# Fitting a minibinder to a glycosyltransferase strand edge

This site asks a binder to do two kinds of chemistry at once: hydrogen-bond to the backbone of an exposed strand, and cover the hydrophobic side chains on either side without stranding polar groups among them. The target is a family 2 glycosyltransferase from Bacillota, possibly just one domain. All structures and binding outcomes here come from computation, and none has been measured.

Target sequence: MITSIVVLTYNELDKTKQCIDSLYKHTKRDDYELIIVDNGSSDGTKAYIQSLSDVIFIDNEKNQGFAKGCNQGLNVATGADVLFLNNDTVLTPNWLEPLRKALHETDQVAW

Starting minibinder, 64 residues: MRIIVAGDSDDEDFEKGAMEVISEHYKKDPDTKALYVKNISTIETREEAKKESKEFREKFKKLQ

Modelled complex:
Amino acid sequence: MITSIVVLTYNELDKTKQCIDSLYKHTKRDDYELIIVDNGSSDGTKAYIQSLSDVIFIDNEKNQGFAKGCNQGLNVATGADVLFLNNDTVLTPNWLEPLRKALHETDQVAW
Amino acid sequence: MRIIVAGDSDDEDFEKGAMEVISEHYKKDPDTKALYVKNISTIETREEAKKESKEFREKFKKLQ
């Protein structure tokens, strides 16, 4: 089962690098696809994303807002679940499994 | 649709954006399930994740 992980970026290159490095370190690559939606960064974030292998890059010229950026990522997602990950996050070992299990158990927690 | 929104932030803008995205998709698909976790680095169990998401959902209902 594949989780589509969507990261929305707007500047903050160092936070994004730290987040993505932790994602690569603590998540089995076969368990996810990575979608990065850049919302018009000017601080080198676009070049950093372009250097990454095996990611889907949505490259916006201007900041389109949080909701629209997230929906762009969701529209290209192929995973069974979609996860919007904030770029200020430093992930830890085994972070994804508890979240996925909680989501799948929550048949009665529909919005 | 099944959605997780996750971060390590008390950022109100991130929380508000999550509410917008989840609300939009729930209107289109009432079977949408969502989990919101704002303290992802300290969560070790699925019960902790459920607790945080329940608190978020209750806050969201009050804002509706």
């Amino acid at each position: 089962m594949i989780t589509s992980i969507v990261v929305l970026t707007y500047n903050e290159l160092d936070k994004t690098k730290q987040c993505i490095d932790s994602l690569y370190k603590h998540t089995k690559r076969d368990d996810y696809e990575l979608i990065i939606v850049d919302n018009g960064s000017s601080d080198g974030t676009k070049a950093y994303i372009q250097s990454l292998s095996d990611v889907i890059f949505i490259d916006n010229e201007k900041n389109q807002g949080f909701a629209k950026g997230c929906n762009q990522g969701l529209n290209v997602a192929t995973g069974a679940d979609v996860l919007f990950l904030n770029n200020d996050t430093v992930l830890t070992p085994n972070w994804l499994e508890p979240l996925r299990k909680a989501l799948h158990e929550t048949d009665q927690v529909a919005w | 649709m099944r959605i997780i929104v996750a971060g390590d932030s008390d950022d109100e803008d991130f929380e508000k954006g999550a509410m917008e995205v989840i609300s939009e998709h729930y209107k289109k698909d009432p079977d949408t399930k969502a989990l919101y976790v704002k303290n992802i680095s300290t969560i070790e169990t699925r019960e902790e994740a459920k607790k945080e998401s329940k608190e978020f959902r209750e806050k969201f209902k009050k804002l509706q």

Residues numbered up to 64 below are the binder's, and all higher numbers are the target's. Binder strand 1 pairs with Val82, Phe84 and Asn86. Helix 1 lies against Phe66, Ala67 and Asn71, while strand 2 and helix 2 face the target helix carrying Leu99 and Ala102. Each candidate is built on and compared with the current lead, initially this starting design.

## Around Leu99 and Trp111

Mutating isoleucine 40 to leucine, in a binder loop, is predicted to be harmless. Leucine keeps the contacts with Thr89, Trp95 and Leu99 and adds Leu91. This hydrophobic patch seems to accept either isomer, and the current lead stays.

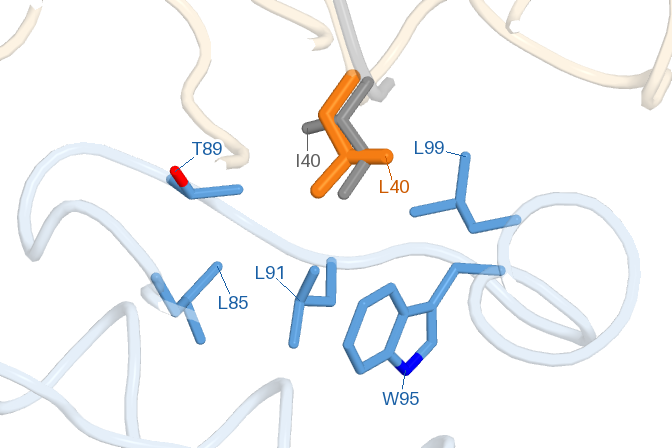
Isoleucine 40 to leucine near Thr89, Leu91, Trp95 and Leu99, with the old side chain gray, the new one orange and target residues blue. In every panel, a dashed line is a polar contact in that particular model; the description keeps to bonds found in a majority of the models.

In helix 1, tyrosine 26 to arginine comes out as neutral in the prediction and is not kept. Both residues lie against Trp111 and hydrogen-bond to its backbone, so an aromatic ring appears dispensable here.

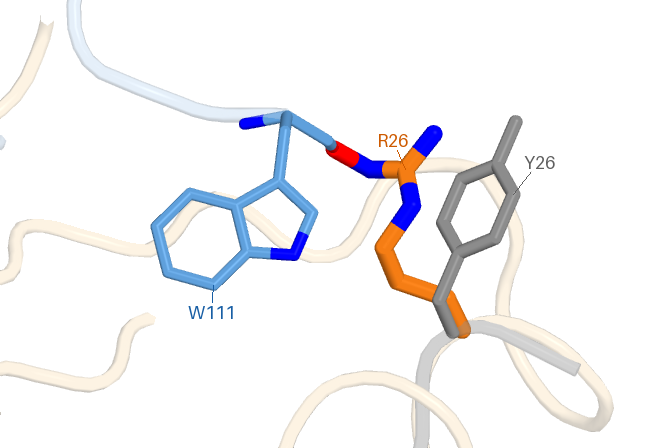
Tyrosine 26 to arginine beside Trp111.

Lysine 33 to histidine, on strand 2, is also predicted to be harmless. The side chain trades Asp107 for Thr106 and Ala110, apparently an even exchange, and lysine stays.

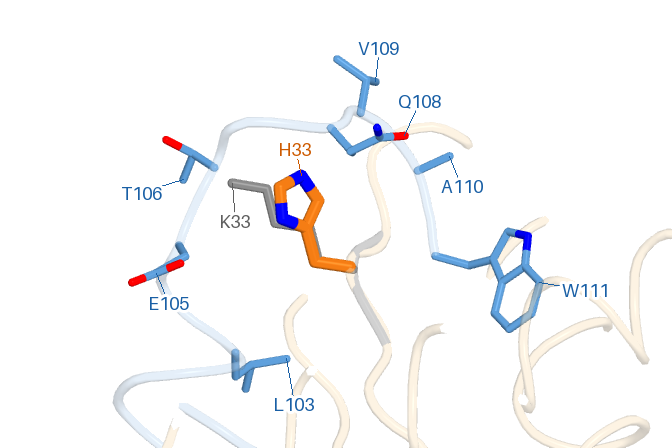
Lysine 33 to histidine near Thr106 and Ala110.

For valine 37 to isoleucine, on the same strand, no real change is predicted. Either branched side chain touches Leu99, while neighboring Leu35 shifts from Leu99 to Leu103. The extra carbon finds no new partner and is not adopted.

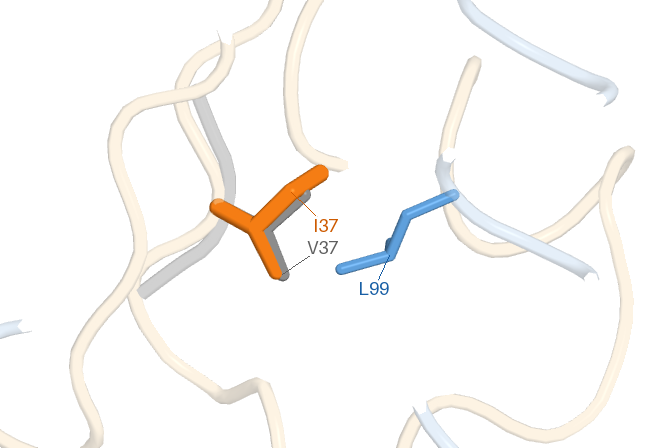
Valine 37 to isoleucine beside Leu99.

Alanine 34 to tyrosine is likewise modelled as harmless. Alanine only grazes Leu103 and Trp111, and the much larger ring only grazes Leu103 and Thr106. The starting design remains the current lead.

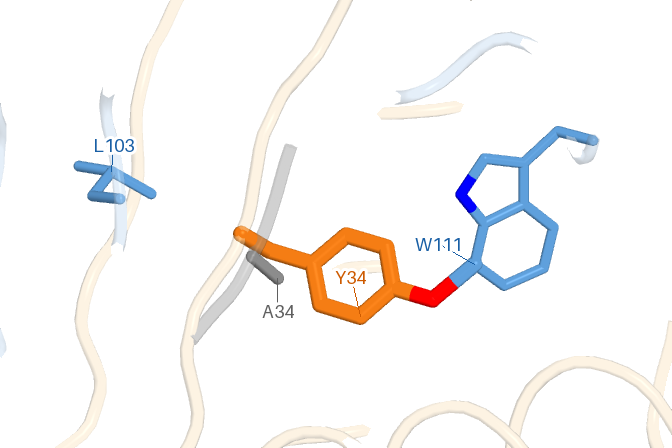
Alanine 34 to tyrosine near Leu103 and Trp111.

## The first loop and helix 1

One candidate combines aspartate 8 to serine, phenylalanine 14 to glutamine and glutamate 20 to aspartate, and is predicted to be harmful. Ser8 exchanges a backbone hydrogen bond to Thr89 for bonds to Asp88. Gln14 still touches Phe66 and Asn86 and now hydrogen-bonds to the latter, while the shorter Asp20 nearly loses Ala67. The new polar bonds may not repay the lost nonpolar surface, though no single mutation can be blamed. All are dropped.

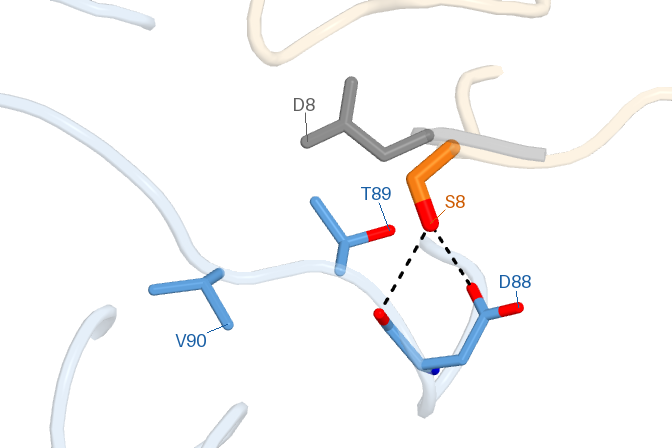
Aspartate 8 to serine near Asp88, Thr89 and Val90.

## Helix 2 and the loop before it

Changing arginine 46 to alanine, in helix 2, is predicted to be helpful. Arginine touched Pro98, Lys101, Ala102 and Glu105, forming a salt bridge with the last; alanine retains only Lys101 and Ala102. Elsewhere, Asp11 gains a hydrogen bond to Asn86 but approaches the like-charged Asp88. Perhaps a small helix-forming residue seats better than a long positive one beside Lys101, especially as Lys50 already pairs with Glu105. This becomes the current lead.

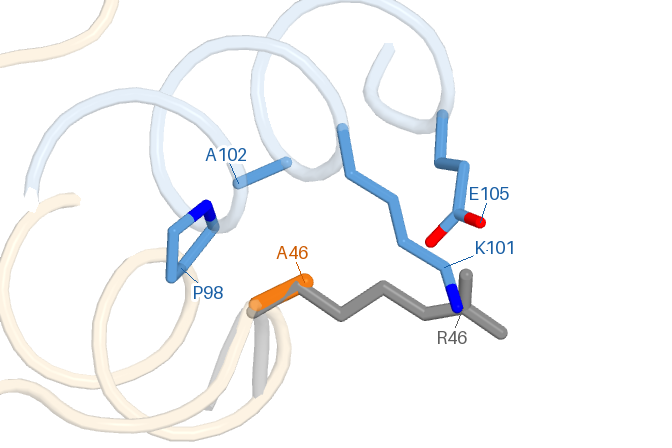
Arginine 46 to alanine near Pro98, Lys101, Ala102 and Glu105.

Together, isoleucine 40 to leucine, arginine 57 to methionine and lysine 61 to arginine are predicted to be helpful. Leu40 keeps Trp95 and Leu99. Position 57 gives up Val109 and has no lasting partner, while position 61, previously unengaged, reaches Trp111. Arginine can lie favorably against an aromatic ring, and Leu40 alone was neutral earlier, but the credit cannot be divided. All three are carried forward.

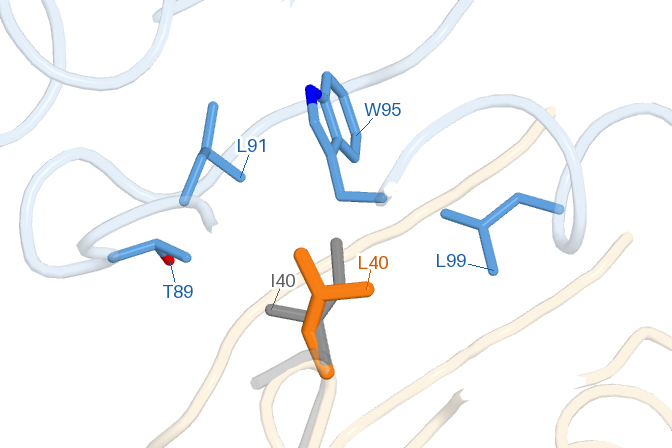
Isoleucine 40 to leucine among Thr89, Leu91, Trp95 and Leu99.

## The rim of the interface

Histidine 25 to isoleucine, in helix 1, is predicted to be harmless. Contact with Leu74 survives and the hydrogen bond to Asn71 goes, suggesting that this bond is replaceable. The current lead keeps histidine.

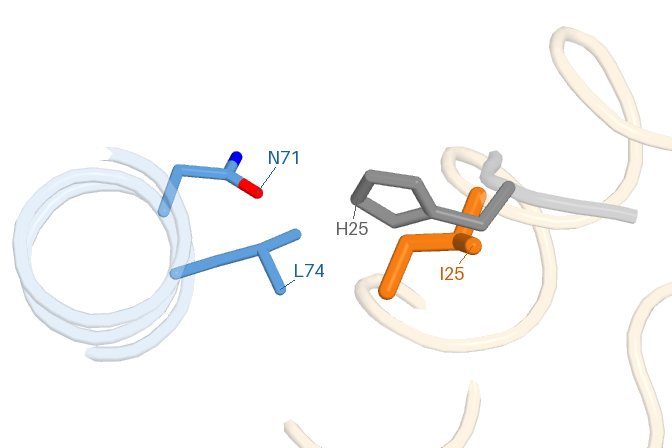
Histidine 25 to isoleucine beside Asn71 and Leu74.

The prediction for aspartate 8 to alanine is a harmful one. Aspartate hardly touches Thr89 in the current lead, whereas alanine contacts Asp88 and Thr89 and hydrogen-bonds to Asp88 through its backbone. These gains do not explain the loss. Aspartate may help shape the binder's own loop, and it stays.

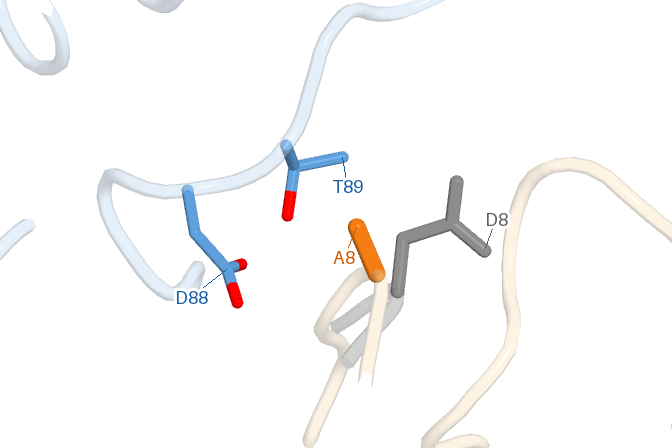
Aspartate 8 to alanine beside Asp88 and Thr89.

In another loop, threonine 32 to leucine is computed to be harmless. A glancing contact with Val109 becomes a hydrogen bond between backbones, but with no clear benefit the mutation is set aside.

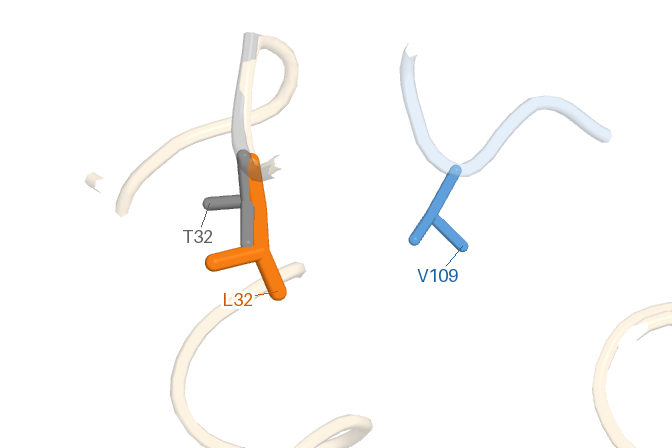
Threonine 32 to leucine beside Val109.

## The binder's strands

On strand 1, alanine 6 to glutamate is predicted to be very harmful. The backbone bonds to Phe84 and Asn86 persist, and glutamate adds contact with Leu85 and a hydrogen bond to Thr89. The likely cost is forcing a carboxylate into tight, largely nonpolar surroundings, where one bond cannot replace its water shell. Alanine stays.

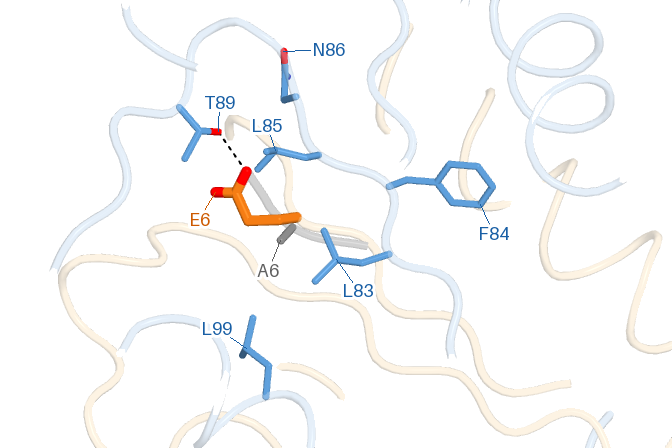
Alanine 6 to glutamate near Phe84, Leu85, Asn86 and Thr89.

Leucine 35 to phenylalanine, on strand 2, proves harmful in the prediction and is discarded. Leucine touches both Leu99 and Ala102, but the ring keeps only Ala102. A flat, rigid side chain probably fits this helix face less well.

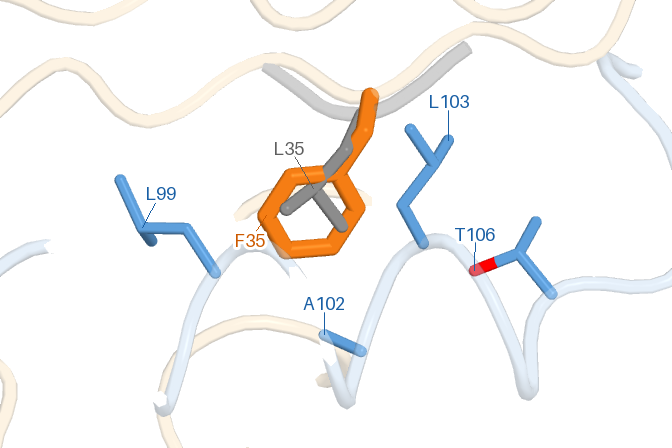
Leucine 35 to phenylalanine near Leu99, Ala102 and Leu103.

## The helices and their surroundings

Alanine 18 to threonine, in helix 1, is predicted to be helpful. Alanine merely brushed Phe66; threonine rests against Phe84, which Phe14 now reaches too. A modest increase in size seems to fill space over this ring, and the candidate becomes the current lead.

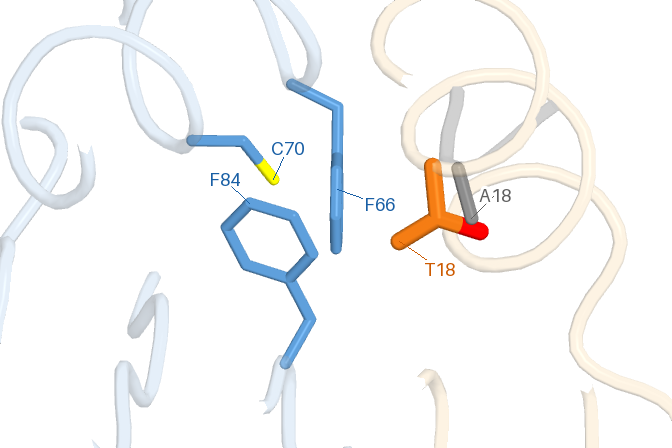
Alanine 18 to threonine near Phe66, Cys70 and Phe84.

Reversing a loop charge, glutamate 44 to lysine, is predicted to be harmless. Neither residue does more than skim Pro98, which probably explains the indifference. Glutamate is retained.

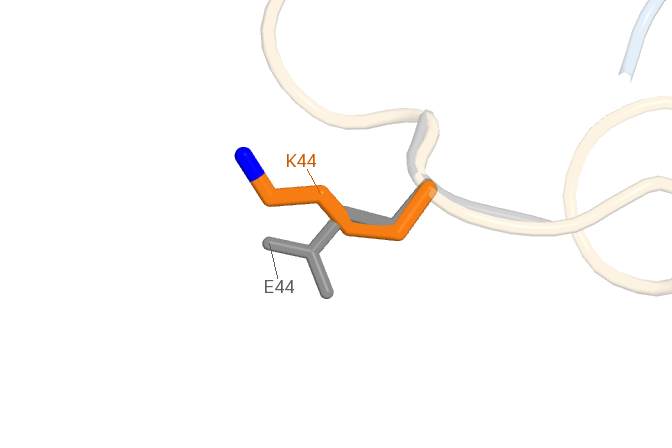
Glutamate 44 to lysine, with no target residue close enough to draw.

Combining glutamate 20 to aspartate, alanine 46 to glycine and lysine 50 to arginine is predicted to be harmful. Asp20 again withdraws from Ala67, and Gly46 loses firm contact with Lys101 and Ala102. Arg50 keeps Ala102 and the Glu105 salt bridge and adds Thr106, whose backbone loses its bond with Lys33. Thinner packing or glycine's tendency to loosen helices could be responsible, but neither is isolated. The current lead stands.

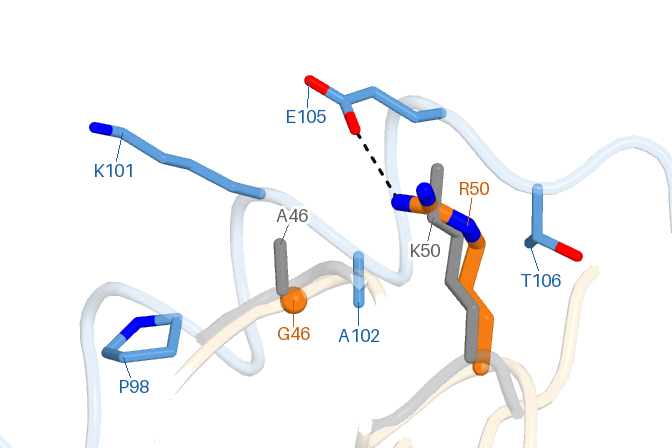
Lysine 50 to arginine and alanine 46 to glycine near Lys101, Ala102, Glu105 and Thr106.

With valine 21 to leucine, in helix 1, the predicted effect is severely harmful. Valine fits against Ala67, Asn71 and Phe84. Leucine keeps Phe84 and reaches Cys70 but loses the other two, and both Phe14 and Thr18 come off Phe84. The longer side chain appears to prop the helix away, so valine stays.

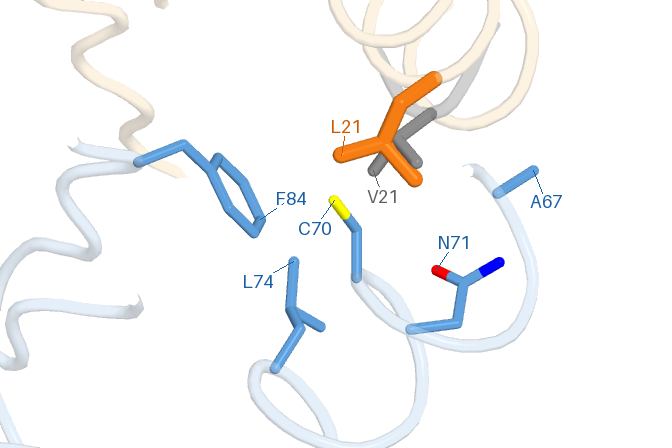
Valine 21 to leucine among Ala67, Cys70, Asn71 and Phe84.

## What this target wants

The best design is the candidate that introduced Thr18, and it also carries Leu40, Ala46, Met57 and Arg61. It is predicted to be far better than the start, with a confidently modelled interface, although Arg61's contact with Trp111 does not persist in it.

Final sequence: MRIIVAGDSDDEDFEKGTMEVISEHYKKDPDTKALYVKNLSTIETAEEAKKESKEFMEKFRKLQ

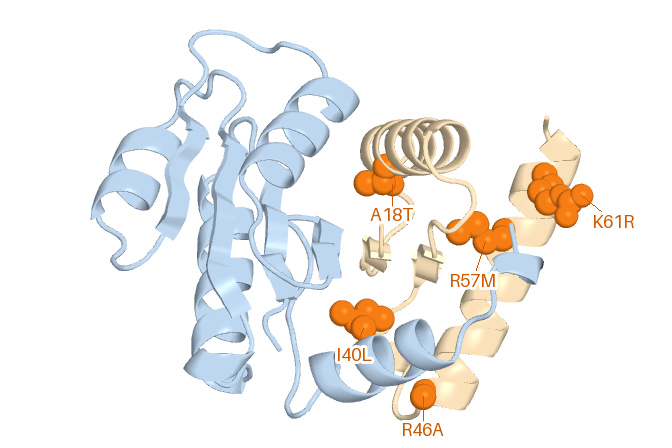
The final complex, with the target pale blue, the binder pale orange and side chains that differ from the start as orange spheres.

The predictions favor a strand that pairs through Arg2, Ile4 and Ala6 with Val82, Phe84 and Asn86, flanked by closely fitted side chains. Phe84 is covered by Ile3, Val5, Phe14, Thr18 and Val21, with small branched residues preferred at 18 and 21. The Leu99 face suits aliphatic residues: Ile4, Leu35, and leucine or isoleucine at 40. Alanine suits position 46, and aspartate position 8. At the edges, Arg2 and Lys50 pair with Asp81 and Glu105, while positions 25, 26, 32, 33 and 44 tolerate the changes tried.

The predictions argue most strongly against glutamate at 6 and leucine at 21, and also against a ring at 35. Extra contacts alone are a poor guide here, since several mutations add them without any predicted gain.